Interviewer: What surface does this binder cover?

Designer: A patch made mostly of loops on a NodB homology domain-containing protein from the Terrabacteria group, mixing aromatic, acidic and other polar side chains. Two helices of the 67-residue minibinder lie across it. All structures and binding effects here are computed, not measured.

Interviewer: The target's sequence is: MSNGSLVHRVPTREKVVAFTFDDGPHPVFTRQVLDIFRKVNGKATFFMIGQEVDAFEELAKEVHAAGHEIGNHTYSHPDLTLLTQGEARGEIKQASERIRRVTGRHPSSFRPPYFAVNEDVFSLAAEFGYDVIGCVNGEAKDWEQPQPGVEYILEQTRATVDNGSIFLFHDGYGDRTQTVEAVRVLVAELADQGYRFVTIRELMELAGNSLLN

The starting binder is: QKKQTKAEAEAEYIRKLEALRKRQQKRKKRLEDNPGDKKVKKEVAAEAKADEKERAALNDEYREKLQ

The predicted pose of the binder on its target:
Amino acid sequence: MSNGSLVHRVPTREKVVAFTFDDGPHPVFTRQVLDIFRKVNGKATFFMIGQEVDAFEELAKEVHAAGHEIGNHTYSHPDLTLLTQGEARGEIKQASERIRRVTGRHPSSFRPPYFAVNEDVFSLAAEFGYDVIGCVNGEAKDWEQPQPGVEYILEQTRATVDNGSIFLFHDGYGDRTQTVEAVRVLVAELADQGYRFVTIRELMELAGNSLLN
Amino acid sequence: QKKQTKAEAEAEYIRKLEALRKRQQKRKKRLEDNPGDKKVKKEVAAEAKADEKERAALNDEYREKLQ
Repeated sequence: MSNGSLVHRVPTREKVVAFTFDDGPHPVFTRQVLDIFRKVNGKATFFMIGQEVDAFEELAKEVHAAGHEIGNHTYSHPDLTLLTQGEARGEIKQASERIRRVTGRHPSSFRPPYFAVNEDVFSLAAEFGYDVIGCVNGEAKDWEQPQPGVEYILEQTRATVDNGSIFLFHDGYGDRTQTVEAVRVLVAELADQGYRFVTIRELMELAGNSLLN
Repeated sequence: QKKQTKAEAEAEYIRKLEALRKRQQKRKKRLEDNPGDKKVKKEVAAEAKADEKERAALNDEYREKLQ
């Protein structure tokens, strides 16, 4: 799927969506997100910053132990397009190493900070064997300051719900109170509609199986 | 002197991280407003590196308060 472009959605007939959370682990908000998905027996993907994994390694282990995927969000969250290739490689590699220490395996998914990509960034992602993950709900803008409000985040995300949709949210690096409340509402709504919540890895596997069948 | 509660430490940590997030957003806008400007790119990278150090220190401080 990742052939020099971001994966925003994976077409499927399965009623599944992938919730993703950037910038964690965060000692407050990440646990709140874990509680939300535990209640519906769902899984999500956390694109963690390596520096935050260093600071809160036990929490990263809790995320993994709960069955969620941990993806690579670089070591320090720089705009990779502003770095030399060697510096960008170091950022990705260091984060990979921290995640491997937590999970015991190499991560399979990568999200570039700010969605900033160029040919070199895609080449590095391929070097590490990563799918480069985008989203469909970019207009929700839960990262903005001032934050746009719970209802706005919900409306912009609801408009993008479809089988195989990938949703971007943030659980770290700031006040994520609005994000967590929006996610709580949306997860409950989608579960009532019969959606299952899967990791990016699971979602990508569905695309591969569909192609083979 | 009063001891800081866990809730007060948490609120302070969130507030300080939010200040760093606001600086990050201002840097992103400066890059967008000055495309291709090598001086701006260098300044943004240096400022981001300083904020990385500050974030690490905030994380350490907060972890220490939780102990």

Each mutant is made from the best binder so far, the template, and compared with it. Does p.Glu52His with p.Arg55Leu make a better binder?

Designer: Binder Glu52 contacts target Gln51 and Ser76. Binder Arg55 hydrogen-bonds to target Gln51 and the Ser76 backbone, forms a salt bridge with the target's own Glu52, and lies against its Tyr173. The mutant is predicted to be a far poorer binder. It has no reliable pose, but leucine cannot make arginine's polar links, which may contribute.

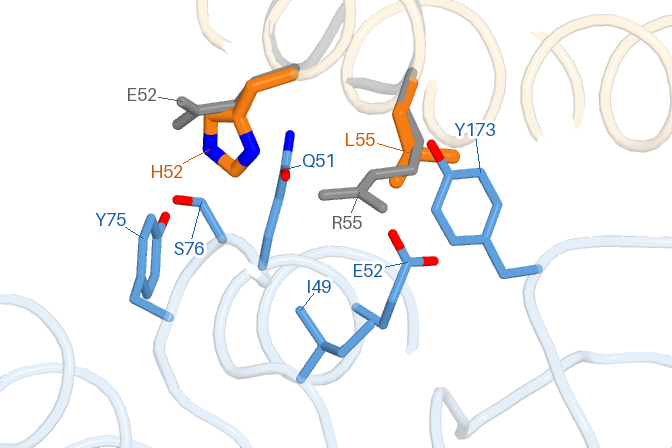
Binder p.Arg55Leu and p.Glu52His on the template's pose near target Gln51, Glu52 and Ser76, with old side chains gray, new ones orange and target residues blue. Here and below, any dashes link polar atoms that lie close in one sampled model; a bond that most other predictions lack is treated as absent in the text.

Interviewer: Does p.Asn59Ala reduce affinity?

Designer: Binder Asn59 hydrogen-bonds to target Glu52 and touches target Ala55 and Phe56. Yes, predicted affinity falls. The mutant's placement is uncertain, though losing the amide's hydrogen bond is a plausible cause.

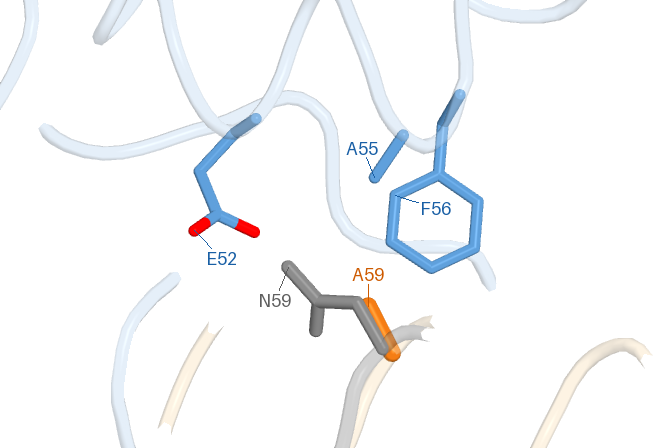
Binder p.Asn59Ala on the template's pose, beside target Glu52, Ala55 and Phe56.

Interviewer: Does p.Gln24Phe with p.Arg55Gln bring stronger binding?

Designer: Binder Gln24 hydrogen-bonds to target His77 and Tyr114 and, like binder Arg55, rests on target Tyr173. No, modelled binding weakens sharply, leaving no dependable pose. Phenylalanine lacks the hydrogen-bonding groups and glutamine the charge, so either could be responsible.

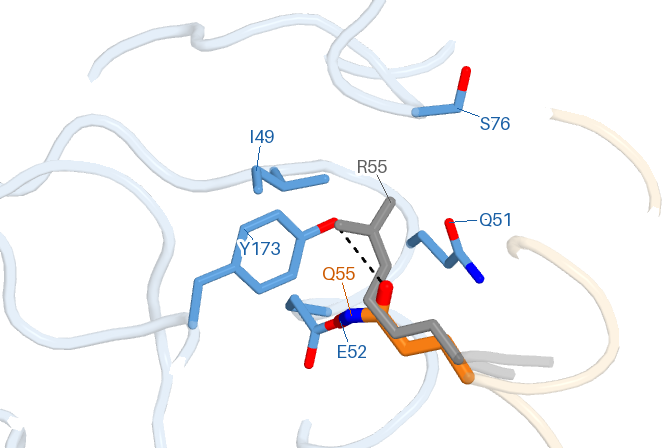
Binder p.Arg55Gln with target Gln51, Glu52, Ser76 and Tyr173.

Interviewer: With p.Val44Phe and p.Tyr62Trp, would the binder hold on more firmly?

Designer: Binder Val44 grazes target Leu82, while binder Tyr62 sits against target Pro27 and Phe56. No, the predicted hold is less firm. The larger rings may fit poorly, but without a trustworthy pose that is a guess.

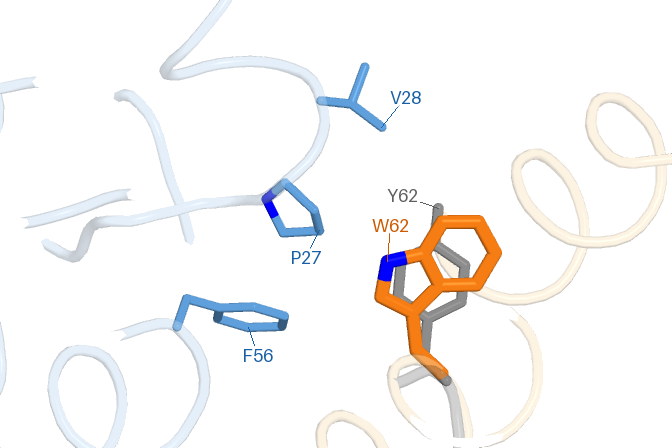
Binder p.Tyr62Trp with target Pro27, Val28 and Phe56.

Interviewer: Is the p.Arg55Ser mutant a better binder?

Designer: This changes only the arginine that links target Gln51, Glu52, Ser76 and Tyr173. No, it is predicted to be much poorer, and cannot be placed with confidence. Serine is probably too short to span those partners, and it has no charge.

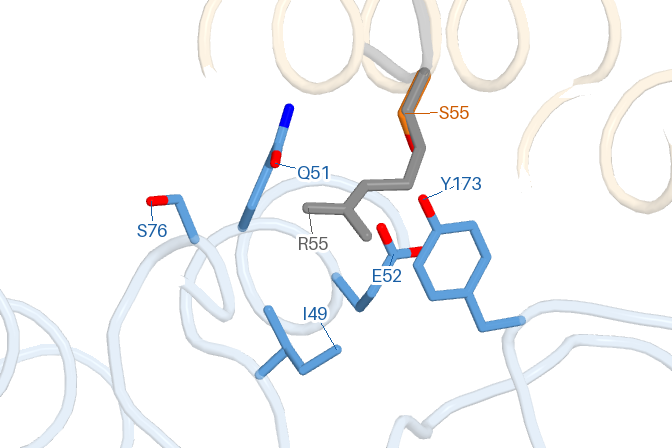
Binder p.Arg55Ser on the template's pose, near target Gln51, Glu52, Ser76 and Tyr173.

Interviewer: Does p.Leu20Ile lower affinity?

Designer: Binder Leu20, on the first helix, leans on target Tyr173. Yes, computed affinity drops. No clear pose explains why, although isoleucine branches nearer the backbone and generally suits helices less well.

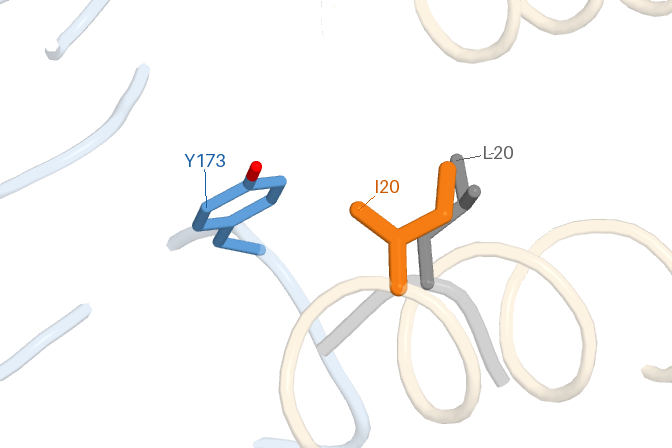
Binder p.Leu20Ile beside target Tyr173.

Interviewer: Does p.Ala56Val strengthen binding?

Designer: Binder Ala56, on the second helix, scarcely reaches target Gln51. Yes, much stronger binding is predicted, and this becomes the template. Valine packs against Gln51, and binder Glu52 engages that residue more closely, while binder Leu20 and Gln25 lose contacts. The added bulk probably fills space beside target Gln51.

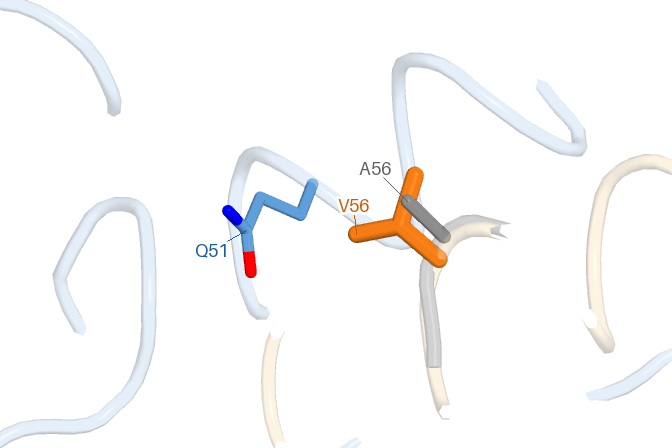
Binder p.Ala56Val beside target Gln51.

Interviewer: Would p.Arg21Ser with p.Arg55Lys give a firmer hold?

Designer: Binder Arg21 now forms a salt bridge with target Asp23 and touches target Gln145 and Tyr173; binder Arg55 has its original partners. No, the expected hold is far looser. Both replacements still touch Tyr173, but serine loses the bridge, and lysine keeps its bridge to target Glu52 without arginine's hydrogen bonds. Either loss could matter.

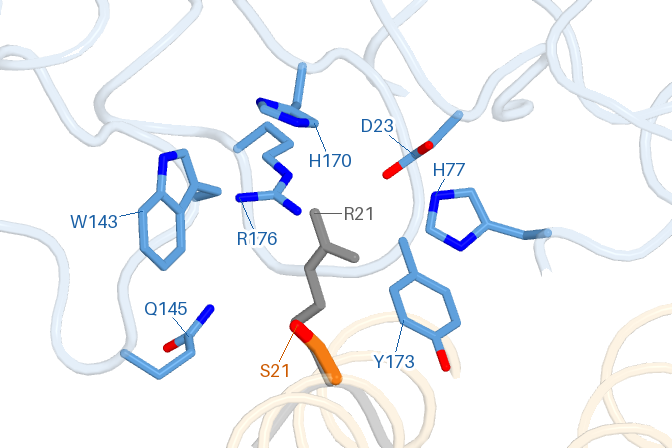
Binder p.Arg21Ser with target Asp23, Gln145, Tyr173 and Arg176.

Interviewer: Do p.Leu20Arg and p.Glu52Met make a better binder?

Designer: Binder Leu20 now only brushes target Tyr173, while binder Glu52 hydrogen-bonds to target Gln51 and touches target Ser76. No, the prediction is a far poorer binder. With no reliable pose, the cause stays unresolved.

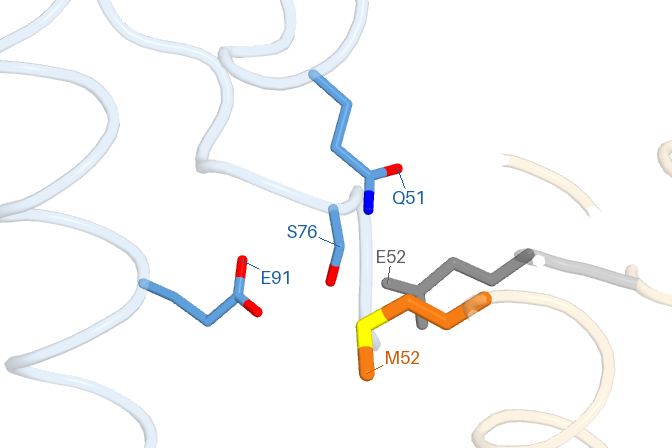
Binder p.Glu52Met with target Gln51, Ser76 and Glu91.

Interviewer: Does p.Gln24Glu reduce affinity?

Designer: In this template, binder Gln24 lies against target Tyr114 and Tyr173, hydrogen-bonding to the former. No, it raises predicted affinity, and is carried forward. Glutamate keeps the packing and hydrogen-bonds to target His77, Tyr114 and Tyr173. A similarly sized carboxylate probably suits this cluster of hydrogen-bond donors better than an amide.

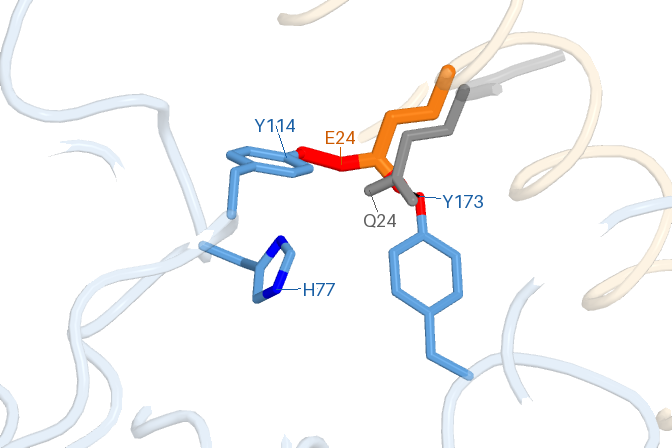
Binder p.Gln24Glu with target His77, Tyr114 and Tyr173.

Interviewer: Does p.Arg21Met produce stronger binding?

Designer: Binder Arg21 pairs with target Asp23 and touches target Tyr173, but sits near the like charge of target Arg176. No, modelled binding weakens greatly. Methionine packs against target Gln145, Tyr173 and Gly174, yet packing apparently cannot replace a salt bridge in these charged surroundings.

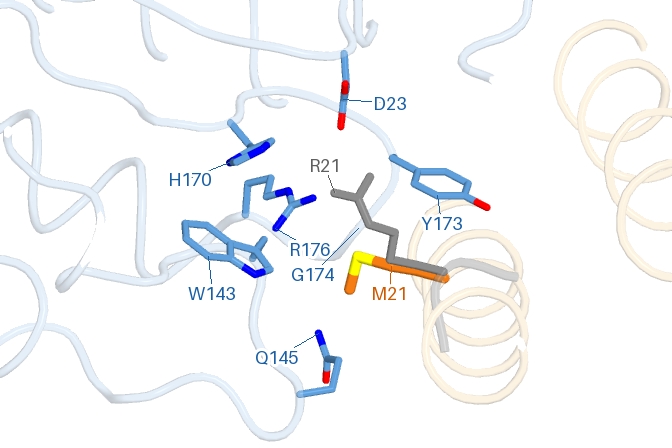
Binder p.Arg21Met with target Asp23, Gln145, Tyr173, Gly174 and Arg176.

Interviewer: Would the binder grip more firmly with p.Leu17Tyr and p.Glu24Ser?

Designer: Binder Leu17 skims target His26, Tyr173 and Gly174; binder Glu24 bonds to target His77 and both nearby tyrosines. No, the predicted grip is far weaker. The new tyrosine hydrogen-bonds to target Glu52, but serine hardly reaches the target, and binder Arg55 loses its bond to target Ser76. Those losses plausibly outweigh the gain.

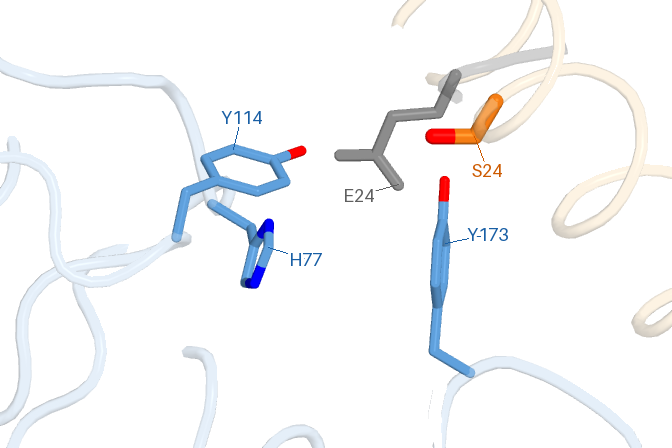
Binder p.Glu24Ser with target His77, Tyr114 and Tyr173.

Interviewer: Is the binder better with p.Ala9Ile and p.Ala45Val?

Designer: Neither alanine touches the target consistently. Yes, it is predicted to be better, and both mutations join the template. Binder Val45 meets target Leu82, as do binder Leu31 and Lys41, while binder Ile9 makes no steady contact. Covering that leucine is a likely benefit, though neither mutation is assessed alone.

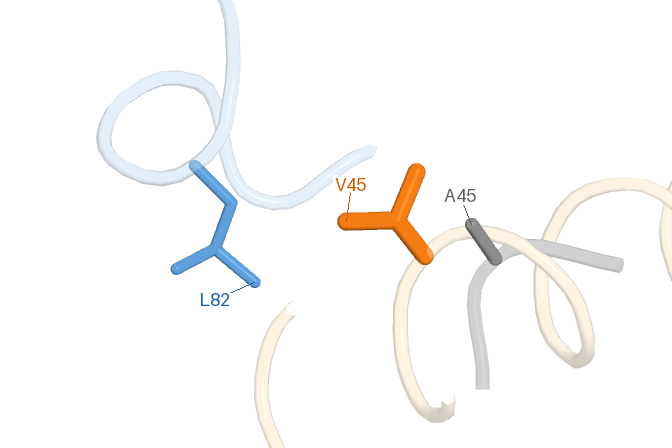
Binder p.Ala45Val beside target Leu82.

Interviewer: Does p.Glu10Phe cost affinity?

Designer: Binder Glu10 rests against target Val28. Yes, computed affinity falls steeply. Phenylalanine touches target His26, Val28 and Phe29, so the broader contact does not explain the result.

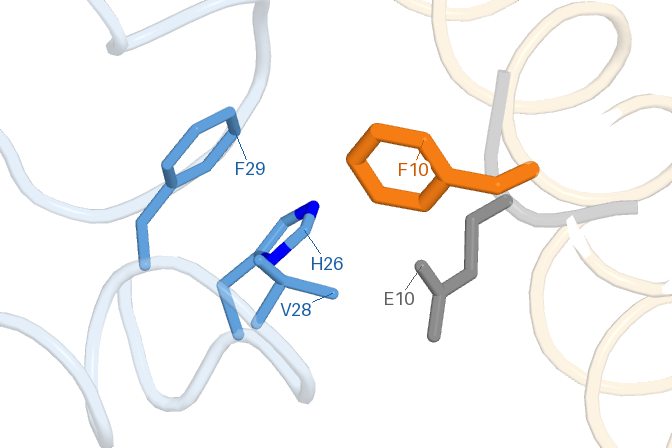
Binder p.Glu10Phe with target His26, Val28 and Phe29.

Interviewer: Do p.Lys28Arg and p.Glu52Ala bring stronger binding?

Designer: Binder Lys28 lies on target Tyr114, and binder Glu52 contacts target Gln51 and Ser76. Yes, stronger binding is predicted, so both are kept. Arginine stays on Tyr114 and adds a salt bridge to target Asp79, while alanine gives up most of glutamate's contact. The bridge may account for the gain, but the two effects are not separated.

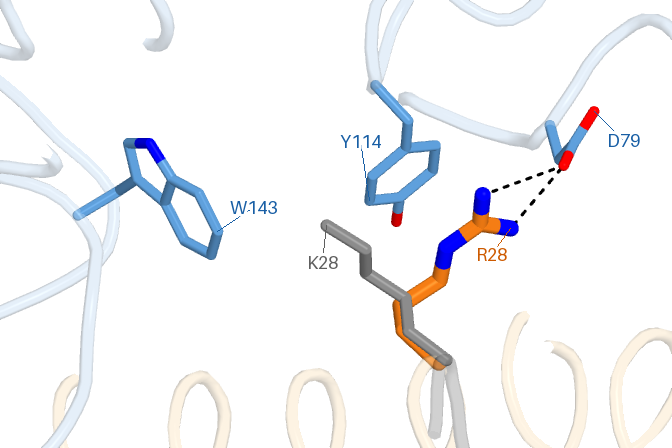
Binder p.Lys28Arg with target Asp79, Tyr114 and Trp143.

Interviewer: Would p.Arg21Glu with p.Arg28Asn hold the target more firmly?

Designer: These binder arginines pair with target Asp23 and Asp79, respectively. No, the modelled hold is about as firm as before, and the template stays. Both bridges go, but binder Glu21 pairs with target Arg176 and hydrogen-bonds to target Gln145, while binder Asn28 still touches target Tyr114. The new links may offset the losses, suggesting position 21 can use either charge.

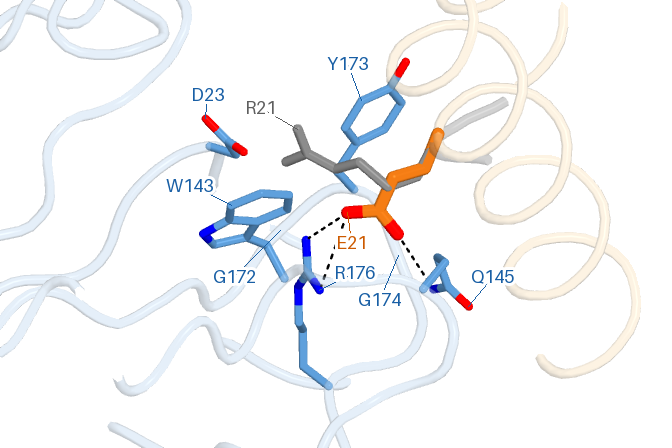
Binder p.Arg21Glu with target Asp23, Gln145, Tyr173 and Arg176.

Interviewer: Is the p.Arg55Phe version a better binder?

Designer: Binder Arg55 still ties together target Gln51, Glu52, Ser76 and Tyr173. No, it is predicted to be far poorer. The ring lies against target Glu52 and Tyr173 without the hydrogen bonds or salt bridge, so bulk alone seems insufficient.

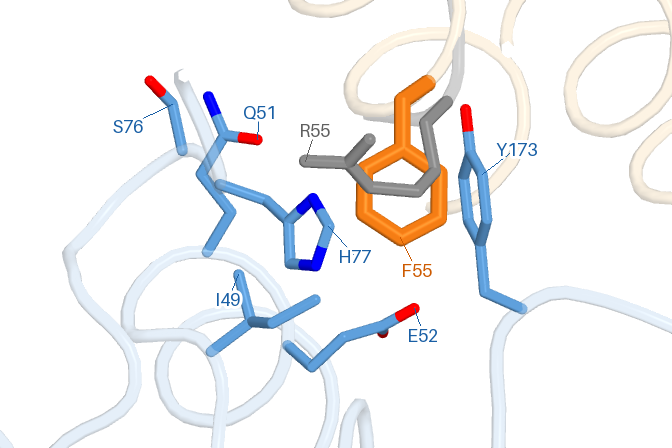
Binder p.Arg55Phe with target Gln51, Glu52, Ser76 and Tyr173.

Interviewer: Does p.Gln25His with p.Val56Asn strengthen binding?

Designer: Binder Gln25 touches target Glu144 and bonds to the target's Gln145 backbone; binder Val56 touches target Gln51. No, predicted binding roughly matches the template, which is retained. Histidine hydrogen-bonds to Glu144, asparagine still reaches Gln51, and binder Arg21 trades its salt bridge for new hydrogen bonds. These exchanges may balance out.

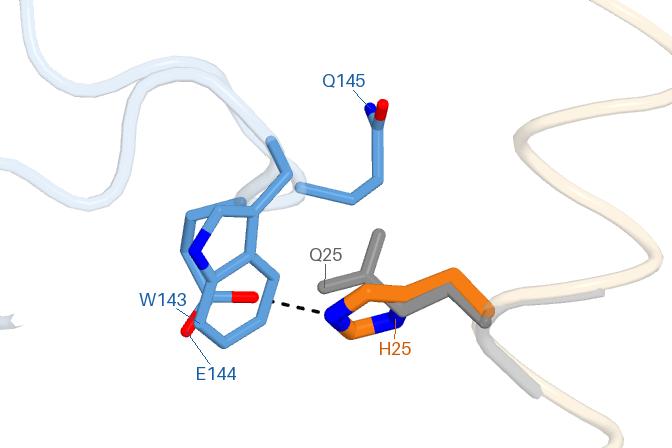
Binder p.Gln25His with target Trp143, Glu144 and Gln145.

Interviewer: Which design is best overall?

Designer: The one carrying p.Ala9Ile, p.Gln24Glu, p.Lys28Arg, p.Ala45Val, p.Glu52Ala and p.Ala56Val. It is predicted to bind far better than the start, with a confidently modelled interface.

Its sequence is: QKKQTKAEIEAEYIRKLEALRKREQKRRKRLEDNPGDKKVKKEVVAEAKADAKERVALNDEYREKLQ

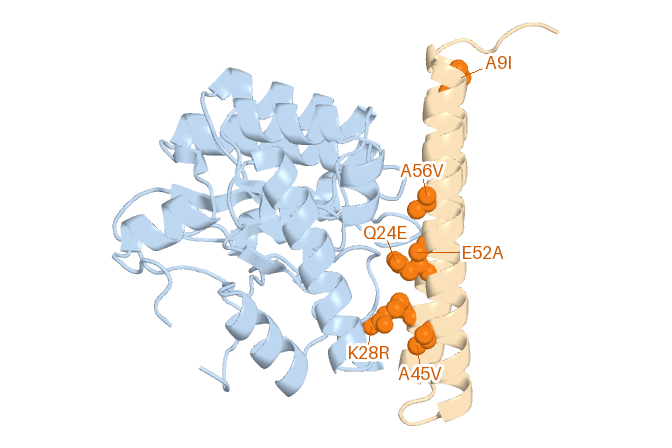
The final complex, with the target pale blue, the binder pale orange and side chains that differ from the start as orange spheres.

Interviewer: What does this target want from a binder?

Designer: The predictions favor well-matched polar side chains around target Tyr173 and Tyr114. The clearest is binder Arg55, combining reach, charge and hydrogen bonds; every mutant replacing it fares far worse. They also favor glutamate at binder position 24 and a side chain at 21 that can make salt bridges or hydrogen bonds. Arginine at 28, facing target Asp79, may help, and binder Asn59 is worth keeping for target Glu52.

Modest packing complements these: valine at binder position 56 against target Gln51, where asparagine may also serve, and probably valine at 45 against target Leu82. The predictions argue against trading the binder's polar links at 21, 24, 55 or 59 for hydrophobic or very short side chains, and against isoleucine at 20, phenylalanine at 10, or enlarging 44 and 62 together.